# Designing a minibinder for an ABM domain-containing protein

The target is an ABM domain-containing protein.

Target sequence: MAFYSWIFNRLLYSWSIMMEIRIVASVQAKPEFINDVAAAVRQVVAPSRQEAGNLQYELHEELNKTGSFVFFERWKSQEAINEHEQTAHFRALVAQLEGKIDGMDIKLLQTIA

Starting binder: EIIVDSLLDMIRMVKRLIRDTFIENGLSPEFEITKIKIKELDAETGRVRVIADVQNEDVPNSRFVFLFRLRSRLRRQ

Modelled complex:
């Protein structure tokens, strides 16, 4: 019965938005802009760590993939992530990456083990 | 096929289009992006593909695919 599936989905959704959320985000710089992108991603780290909703914000270089940067993040809630996306430092990062990357990939995760 | 002026404008447009789609279908306008992948398809034309997986309280995870074109700029000075 669709009603039970709909209720289950609403309960699952409610739990997912109230729990701590982990993010793995990656950015691939174009070869000619690796230094520009490295500077941009490094500059966002300290201000992001100062946000009240941030629990972890770490920047990594991917091994054996030049120009690949990876963020590991933990946020208190989805609301905290929404607030992060509205900050000047987040918006500045996005503007600095424009035209300099081949792409990016962002996954929101919940720990299950 | 959607023309935008910047990467930031593109991100805003993705969220707006998803919200409008849910509203047009009589669903909650609130949703969360659980995955987003942005890939430049062609640097010369500025074509970009966005794949977004979203979660809404009324429906299970949904996937949206968008094609954008970023307007070229001569200089960023």
């Amino acid at each position: 019965m669709a009603f039970y599936s709909w209720i289950f989905n609403r309960l699952l959704y409610s739990w997912s938005i109230m729990m701590e959320i982990r993010i793995v985000a990656s950015v691939q710089a174009k070869p000619e802009f690796i230094n520009d992108v490295a500077a941009a991603v490094r500059q966002v780290v300290a201000p992001s760590r100062q946000e009240a909703g941030n629990l972890q914000y770490e920047l990594h270089e991917e091994l054996n993939k030049t120009g690949s940067f990876v963020f590991f993040e933990r946020w208190k809630s989805q609301e905290a992530i929404n607030e992060h996306e509205q900050t000047a430092h987040f918006r500045a990062l996005v503007a600095q990456l424009e035209g300099k990357i081949d792409g990016m990939d962002i996954k929101l995760l919940q720990t299950i083990a | 096929e959607i023309i935008v002026d910047s990467l930031l404008d593109m991100i805003r447009m993705v969220k707006r289009l998803i919200r409008d789609t849910f509203i047009e279908n009589g669903l909650s306008p609130e949703f969360e992006i659980t995955k987003i992948k942005i890939k430049e398809l062609d640097a010369e034309t500025g074509r970009v593909r966005v794949i977004a997986d979203v979660q809404n309280e009324d429906v299970p995870n949904s996937r949206f695919v968008f094609l954008f074109r970023l307007r070229s700029r001569l200089r960023r000075q």

All structures and binding changes here are computed predictions, not measurements.

## The first helix and second strand

Q: How does mutating the binder's aspartate 5 to histidine and lysine 15 to asparagine affect target recognition?

A: Predicted recognition suffers, so the starting design remains the running best. Lys15, in the first helix, forms a salt bridge with target Glu85 that neutral asparagine cannot replace. Loop position 5 only grazes target Glu98 either way, making the lost bridge the likelier cause.

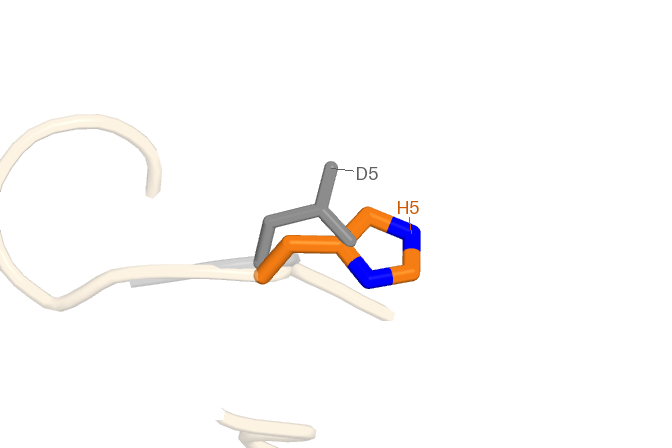
Aspartate 5 to histidine, with the old side chain gray and the new orange; target residues, blue in other close-ups, are too distant to appear. Throughout, dashed lines are the polar contacts of just the one model drawn; the text follows the consensus of the predictions, so the two can differ.

Q: Does the glutamate 32 to methionine variant bind more tightly than the running best?

A: Yes, it is predicted to bind more tightly and becomes the running best. On the second strand, Glu32 lies against target Tyr13, Ile17 and Gln78, hydrogen bonding to the last. Met32 rests on target Gln78 and Leu108, while binder Phe31 gains a backbone hydrogen bond to target Tyr13. This partly hydrophobic patch may be a poor home for a negative charge.

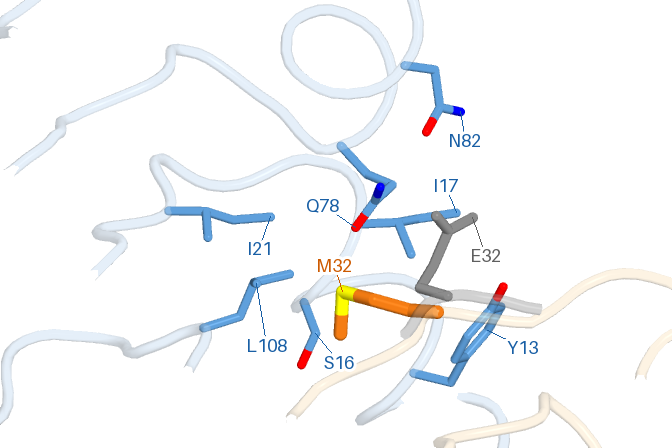
Glutamate 32 to methionine, with target Tyr13, Ile17, Gln78 and Leu108.

Q: Is it true that leucine 7 to lysine plus lysine 35 to threonine would leave binding unaffected?

A: No, predicted binding drops sharply. In the helix, Lys7 still touches target Glu98 but loses leucine's backbone hydrogen bond to it and the contact with target Val94. Binder Ile11 slips off that valine too. On the strand, Thr35 gives up most of the contact with target Lys107. Disrupted hydrophobic packing is a plausible cause, though either mutation could contribute.

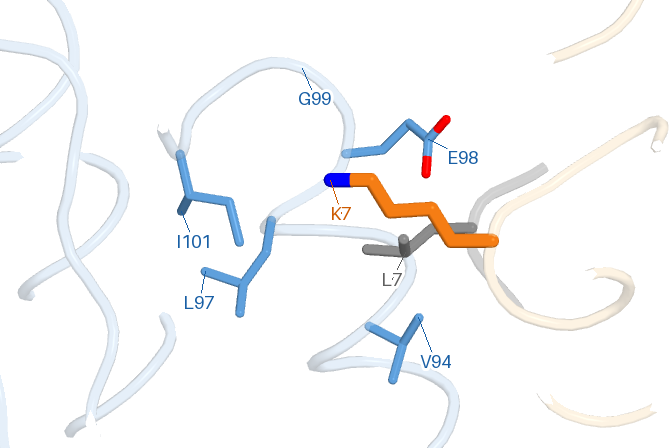
Leucine 7 to lysine, with target Val94, Leu97 and Glu98.

Q: Would you keep or drop the variant with isoleucine 33 to glycine and valine 59 to leucine?

A: Drop it; modelled binding suffers. Neither original residue does more than brush the target, but binder Ile36 loses its packing against target Ile106, and binder Glu57 its backbone hydrogen bond to target Asn9. Flexible glycine may loosen the strand, although the loop mutation at 59 could also matter.

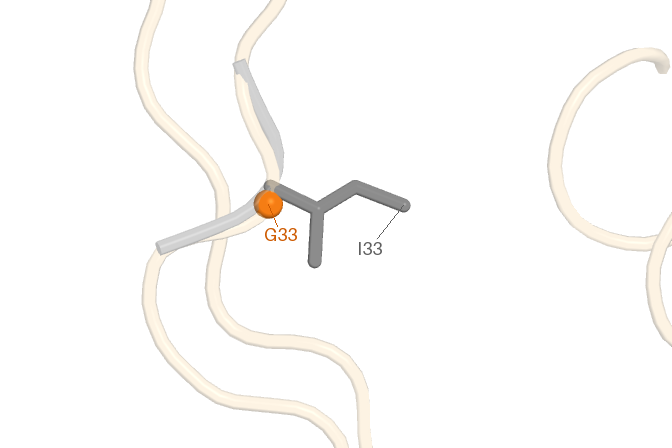
Isoleucine 33 to glycine, with no target residue near enough to draw.

Q: What verdict would you give lysine 35 to arginine with isoleucine 36 to leucine?

A: Favourable; computed binding goes up, and both mutations join the running best. Arg35 still lies against the like-charged target Lys107 but adds a salt bridge to target Asp105, which binder Lys37 now touches as well. Leu36 preserves the backbone hydrogen bond and packing with target Ile106. The new bridge may explain the gain, but neither mutation is tested alone.

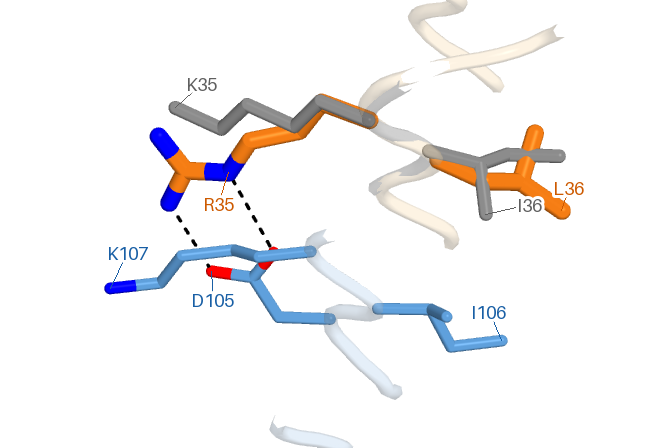
Lysine 35 to arginine and isoleucine 36 to leucine, with target Asp105, Ile106 and Lys107.

## The helix, the strands and nearby loops

Q: What do valine 14 to threonine and serine 72 to tyrosine do to recognition?

A: Predicted recognition looks essentially the same, so the running best stands. Helix position 14 has no stable target contact with either residue. In a loop, Tyr72 loses serine's hydrogen bond to target Glu98, suggesting that this bond contributes little.

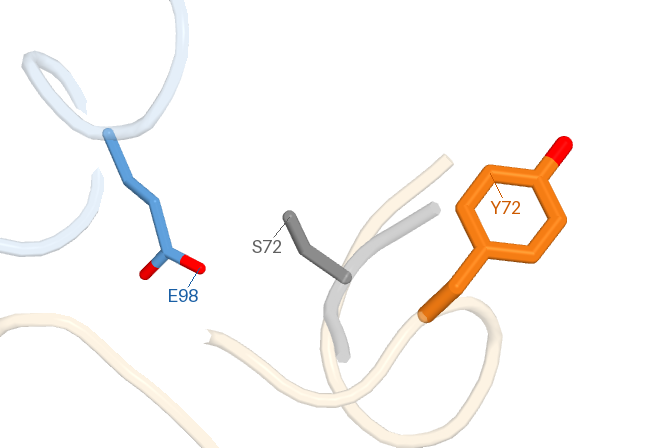
Serine 72 to tyrosine, with target Glu98.

Q: Does combining arginine 12 to lysine with methionine 32 to isoleucine tighten binding?

A: No, modelled binding is essentially unchanged, and neither is kept. Lys12 leaves a positive charge near target Arg91, just as arginine does. Ile32 stays on target Gln78 while trading target Leu108 for Tyr13 and Ile17, apparently an even exchange.

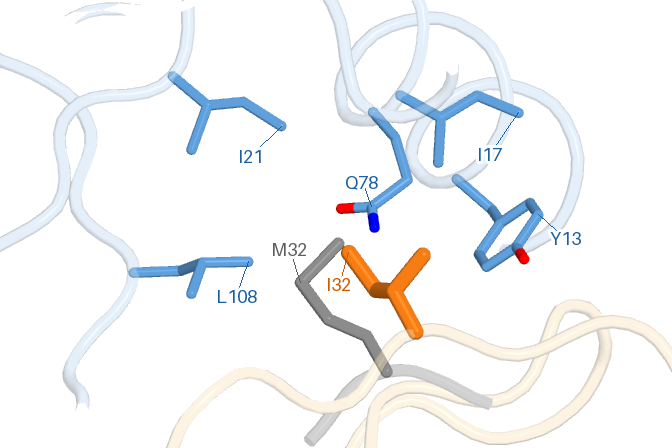
Methionine 32 to isoleucine, with target Tyr13, Ile17, Gln78 and Leu108.

Q: Would lysine 37 to tryptophan leave binding unaffected?

A: Yes, essentially unaffected in the prediction, so Lys37 stays. Both side chains lean on target Asp105, and the large ring finds no additional partner. This strand position does not seem to need its positive charge.

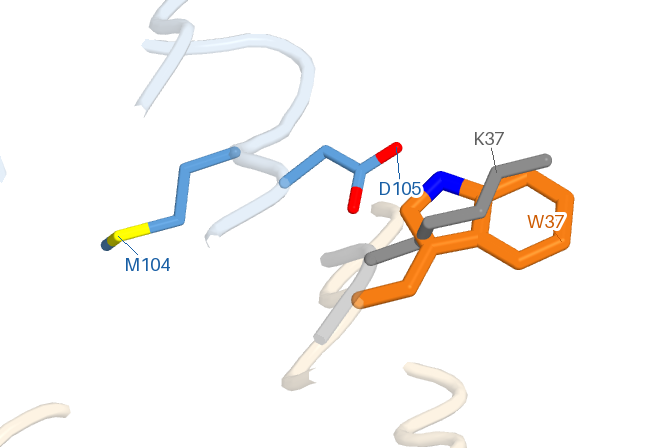
Lysine 37 to tryptophan, with target Met104 and Asp105.

Q: Would you keep or drop isoleucine 11 to methionine with valine 48 to tyrosine?

A: Keep the pair as the running best; predicted binding improves. Ile11 only skims target Val94 at this stage, whereas the longer, flexible Met11 settles against it. Tyr48, on the third strand, just reaches target Gly99, where valine has no lasting contact. Better helix packing is a reasonable explanation, though the two mutations' effects cannot be separated.

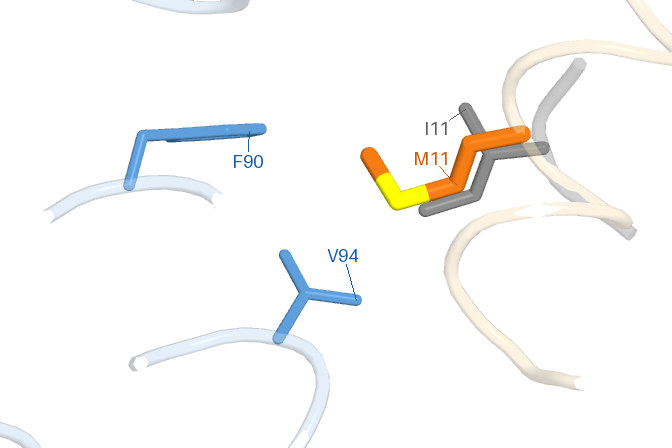
Isoleucine 11 to methionine, with target Phe90 and Val94.

## Around target Tyr13 and Asp105

Q: What is the verdict on glutamate 30 to glutamine?

A: Neutral; computed binding is flat, and Glu30 stays. These similarly shaped side chains both rest against target Tyr13 from a binder loop, so the charge appears unimportant here.

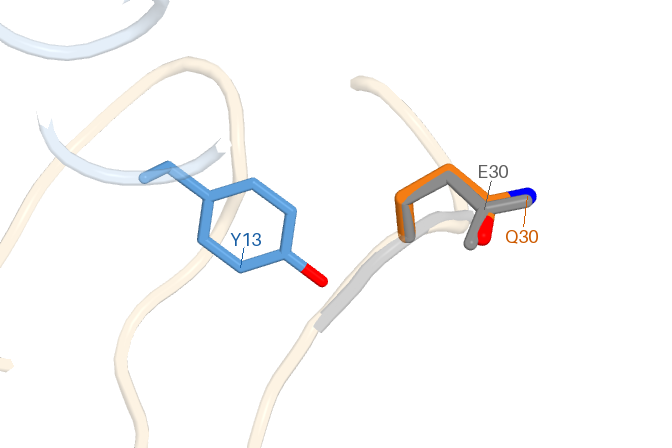
Glutamate 30 to glutamine, with target Tyr13.

Q: How does recognition respond to phenylalanine 31 to leucine and arginine 35 to histidine?

A: It is predicted to stay about the same, and neither mutation is carried forward. Position 31 loses its backbone hydrogen bond to target Tyr13, though binder Asn56 picks up contact with that tyrosine. His35 replaces the salt bridge to target Asp105 with a hydrogen bond and packing, which may be an adequate substitute.

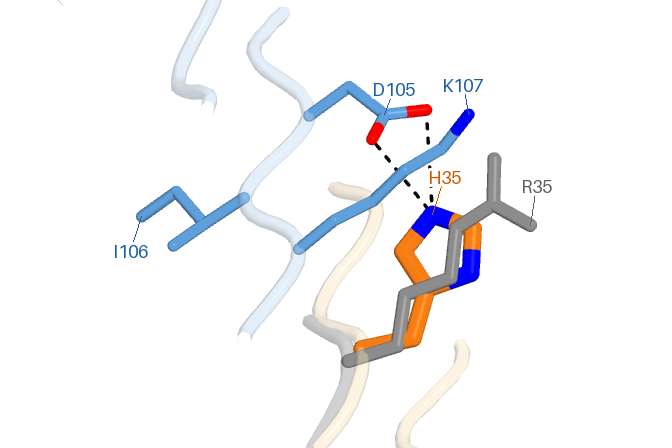
Arginine 35 to histidine, with target Asp105, Ile106 and Lys107.

Q: Does the variant with methionine 32 to arginine and lysine 37 to arginine bind more tightly than the running best?

A: No, expected binding hardly moves, so the running best holds. Met32 by now touches target Ile17, Gln78 and Leu108. Arg32 loses the leucine but hydrogen bonds to target Ser16, and its long stem may pack much as methionine does. Arg37 keeps lysine's contact with target Asp105.

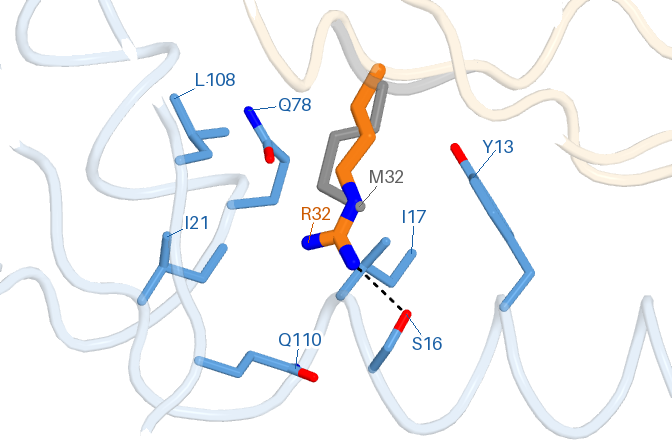
Methionine 32 to arginine, with target Ser16, Ile17, Gln78 and Leu108.

Q: Is it true that leucine 7 to isoleucine with methionine 32 to arginine would leave binding unaffected?

A: Yes, modelled binding is essentially unaffected, and neither is adopted. Ile7 reproduces leucine's contacts with target Val94 and Glu98, consistent with a hydrophobic preference there. Arg32 again exchanges contact with target Leu108 for a hydrogen bond to target Ser16.

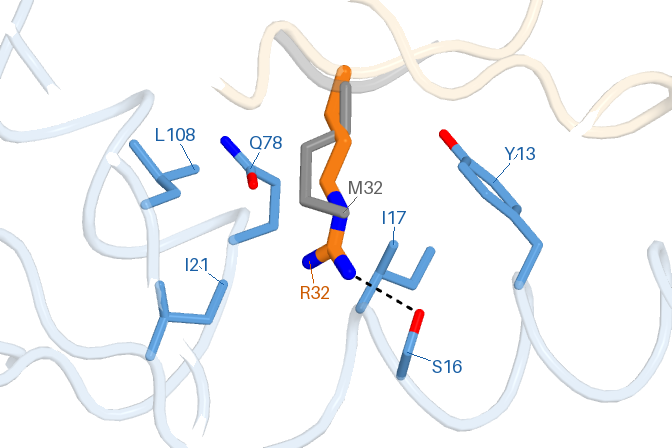
Methionine 32 to arginine, with target Tyr13, Ser16, Ile17 and Gln78.

Q: Would you keep or drop lysine 37 to tyrosine with glutamine 55 to isoleucine?

A: Drop it; predicted binding suffers badly. In the running best, Lys37 touches target Asp105 and third-strand Gln55 touches target Tyr13. The variant cannot be placed reliably on the target, so its contacts offer no explanation. Since position 37 tolerates tryptophan and arginine, suspicion falls on Ile55, without proof.

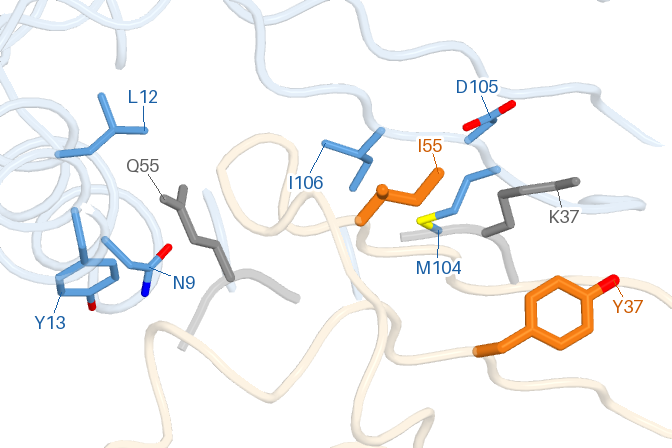
Glutamine 55 to isoleucine and lysine 37 to tyrosine, overlaid on the earlier design's pose, with target Tyr13 and Asp105.

## Along target Met104 and Ile106

Q: What verdict would you give lysine 15 to phenylalanine with isoleucine 38 to arginine?

A: Strongly unfavourable; computed binding falls a long way. Phe15 forfeits the salt bridge to target Glu85, and binder Leu7 and Leu8 lose packing against target Val94 and Arg91, respectively. Arg38 retains isoleucine's backbone hydrogen bond and contact with target Met104, but brings charge to a hydrophobic neighbour. Either mutation could be responsible.

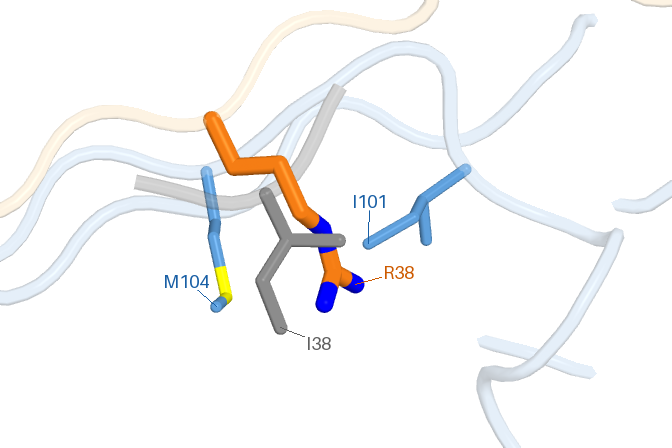
Isoleucine 38 to arginine, with target Ile101 and Met104.

Q: What effect does leucine 36 to asparagine have on recognition?

A: Predicted recognition suffers greatly, so Leu36 stays. Leucine meets target Ile106 through both packing and a backbone hydrogen bond, while the variant has no dependable bound structure to inspect. Asparagine is polar and a poor strand former, so it may undermine both interactions.

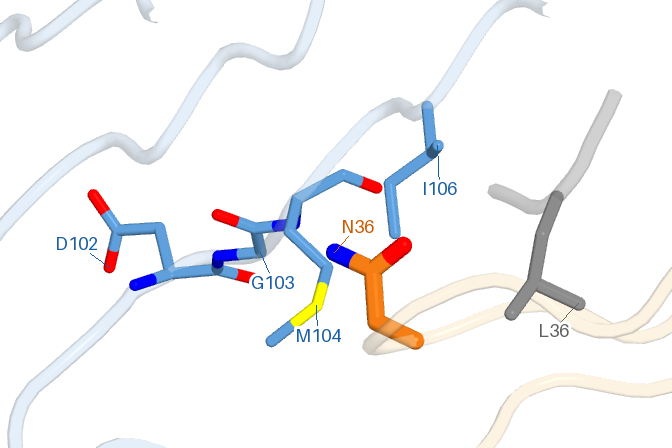
Leucine 36 to asparagine, overlaid on the earlier design's pose, with target Met104 and Ile106.

## The whole interface

The overall best design carries isoleucine 11 to methionine, glutamate 32 to methionine, lysine 35 to arginine, isoleucine 36 to leucine and valine 48 to tyrosine. It is predicted to bind far better than the start, with a confidently modelled interface.

Final binder: EIIVDSLLDMMRMVKRLIRDTFIENGLSPEFMITRLKIKELDAETGRYRVIADVQNEDVPNSRFVFLFRLRSRLRRQ

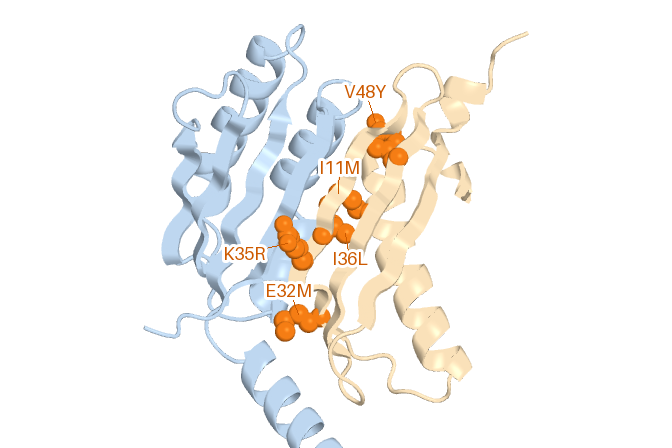
The final complex, with the target pale blue, the binder pale orange and side chains that differ from the start as orange spheres.

The predictions favour a binder strand whose positions 34, 36, 38 and 40 pair backbone to backbone with target Leu108, Ile106, Met104 and Asp102. Position 36 suits leucine or isoleucine, and the best design keeps isoleucine at 38. At 35, arginine or histidine can engage target Asp105. Position 32 accepts methionine, isoleucine or arginine, while 37 is fairly permissive.

On the binder's helix, they favour hydrophobic residues at 7, 8 and 11 around target Val94, plus Lys15 opposite target Glu85. Elsewhere, the best design retains Gln55 against target Tyr13, and Glu57 and Asp58 bridging to target Arg10, although those acidic residues are never varied.

The predictions argue most directly against glutamate at 32 and asparagine at 36. Paired mutations also suggest avoiding positive charge at 7 or 38, glycine at 33, isoleucine at 55 and the loss of Lys15.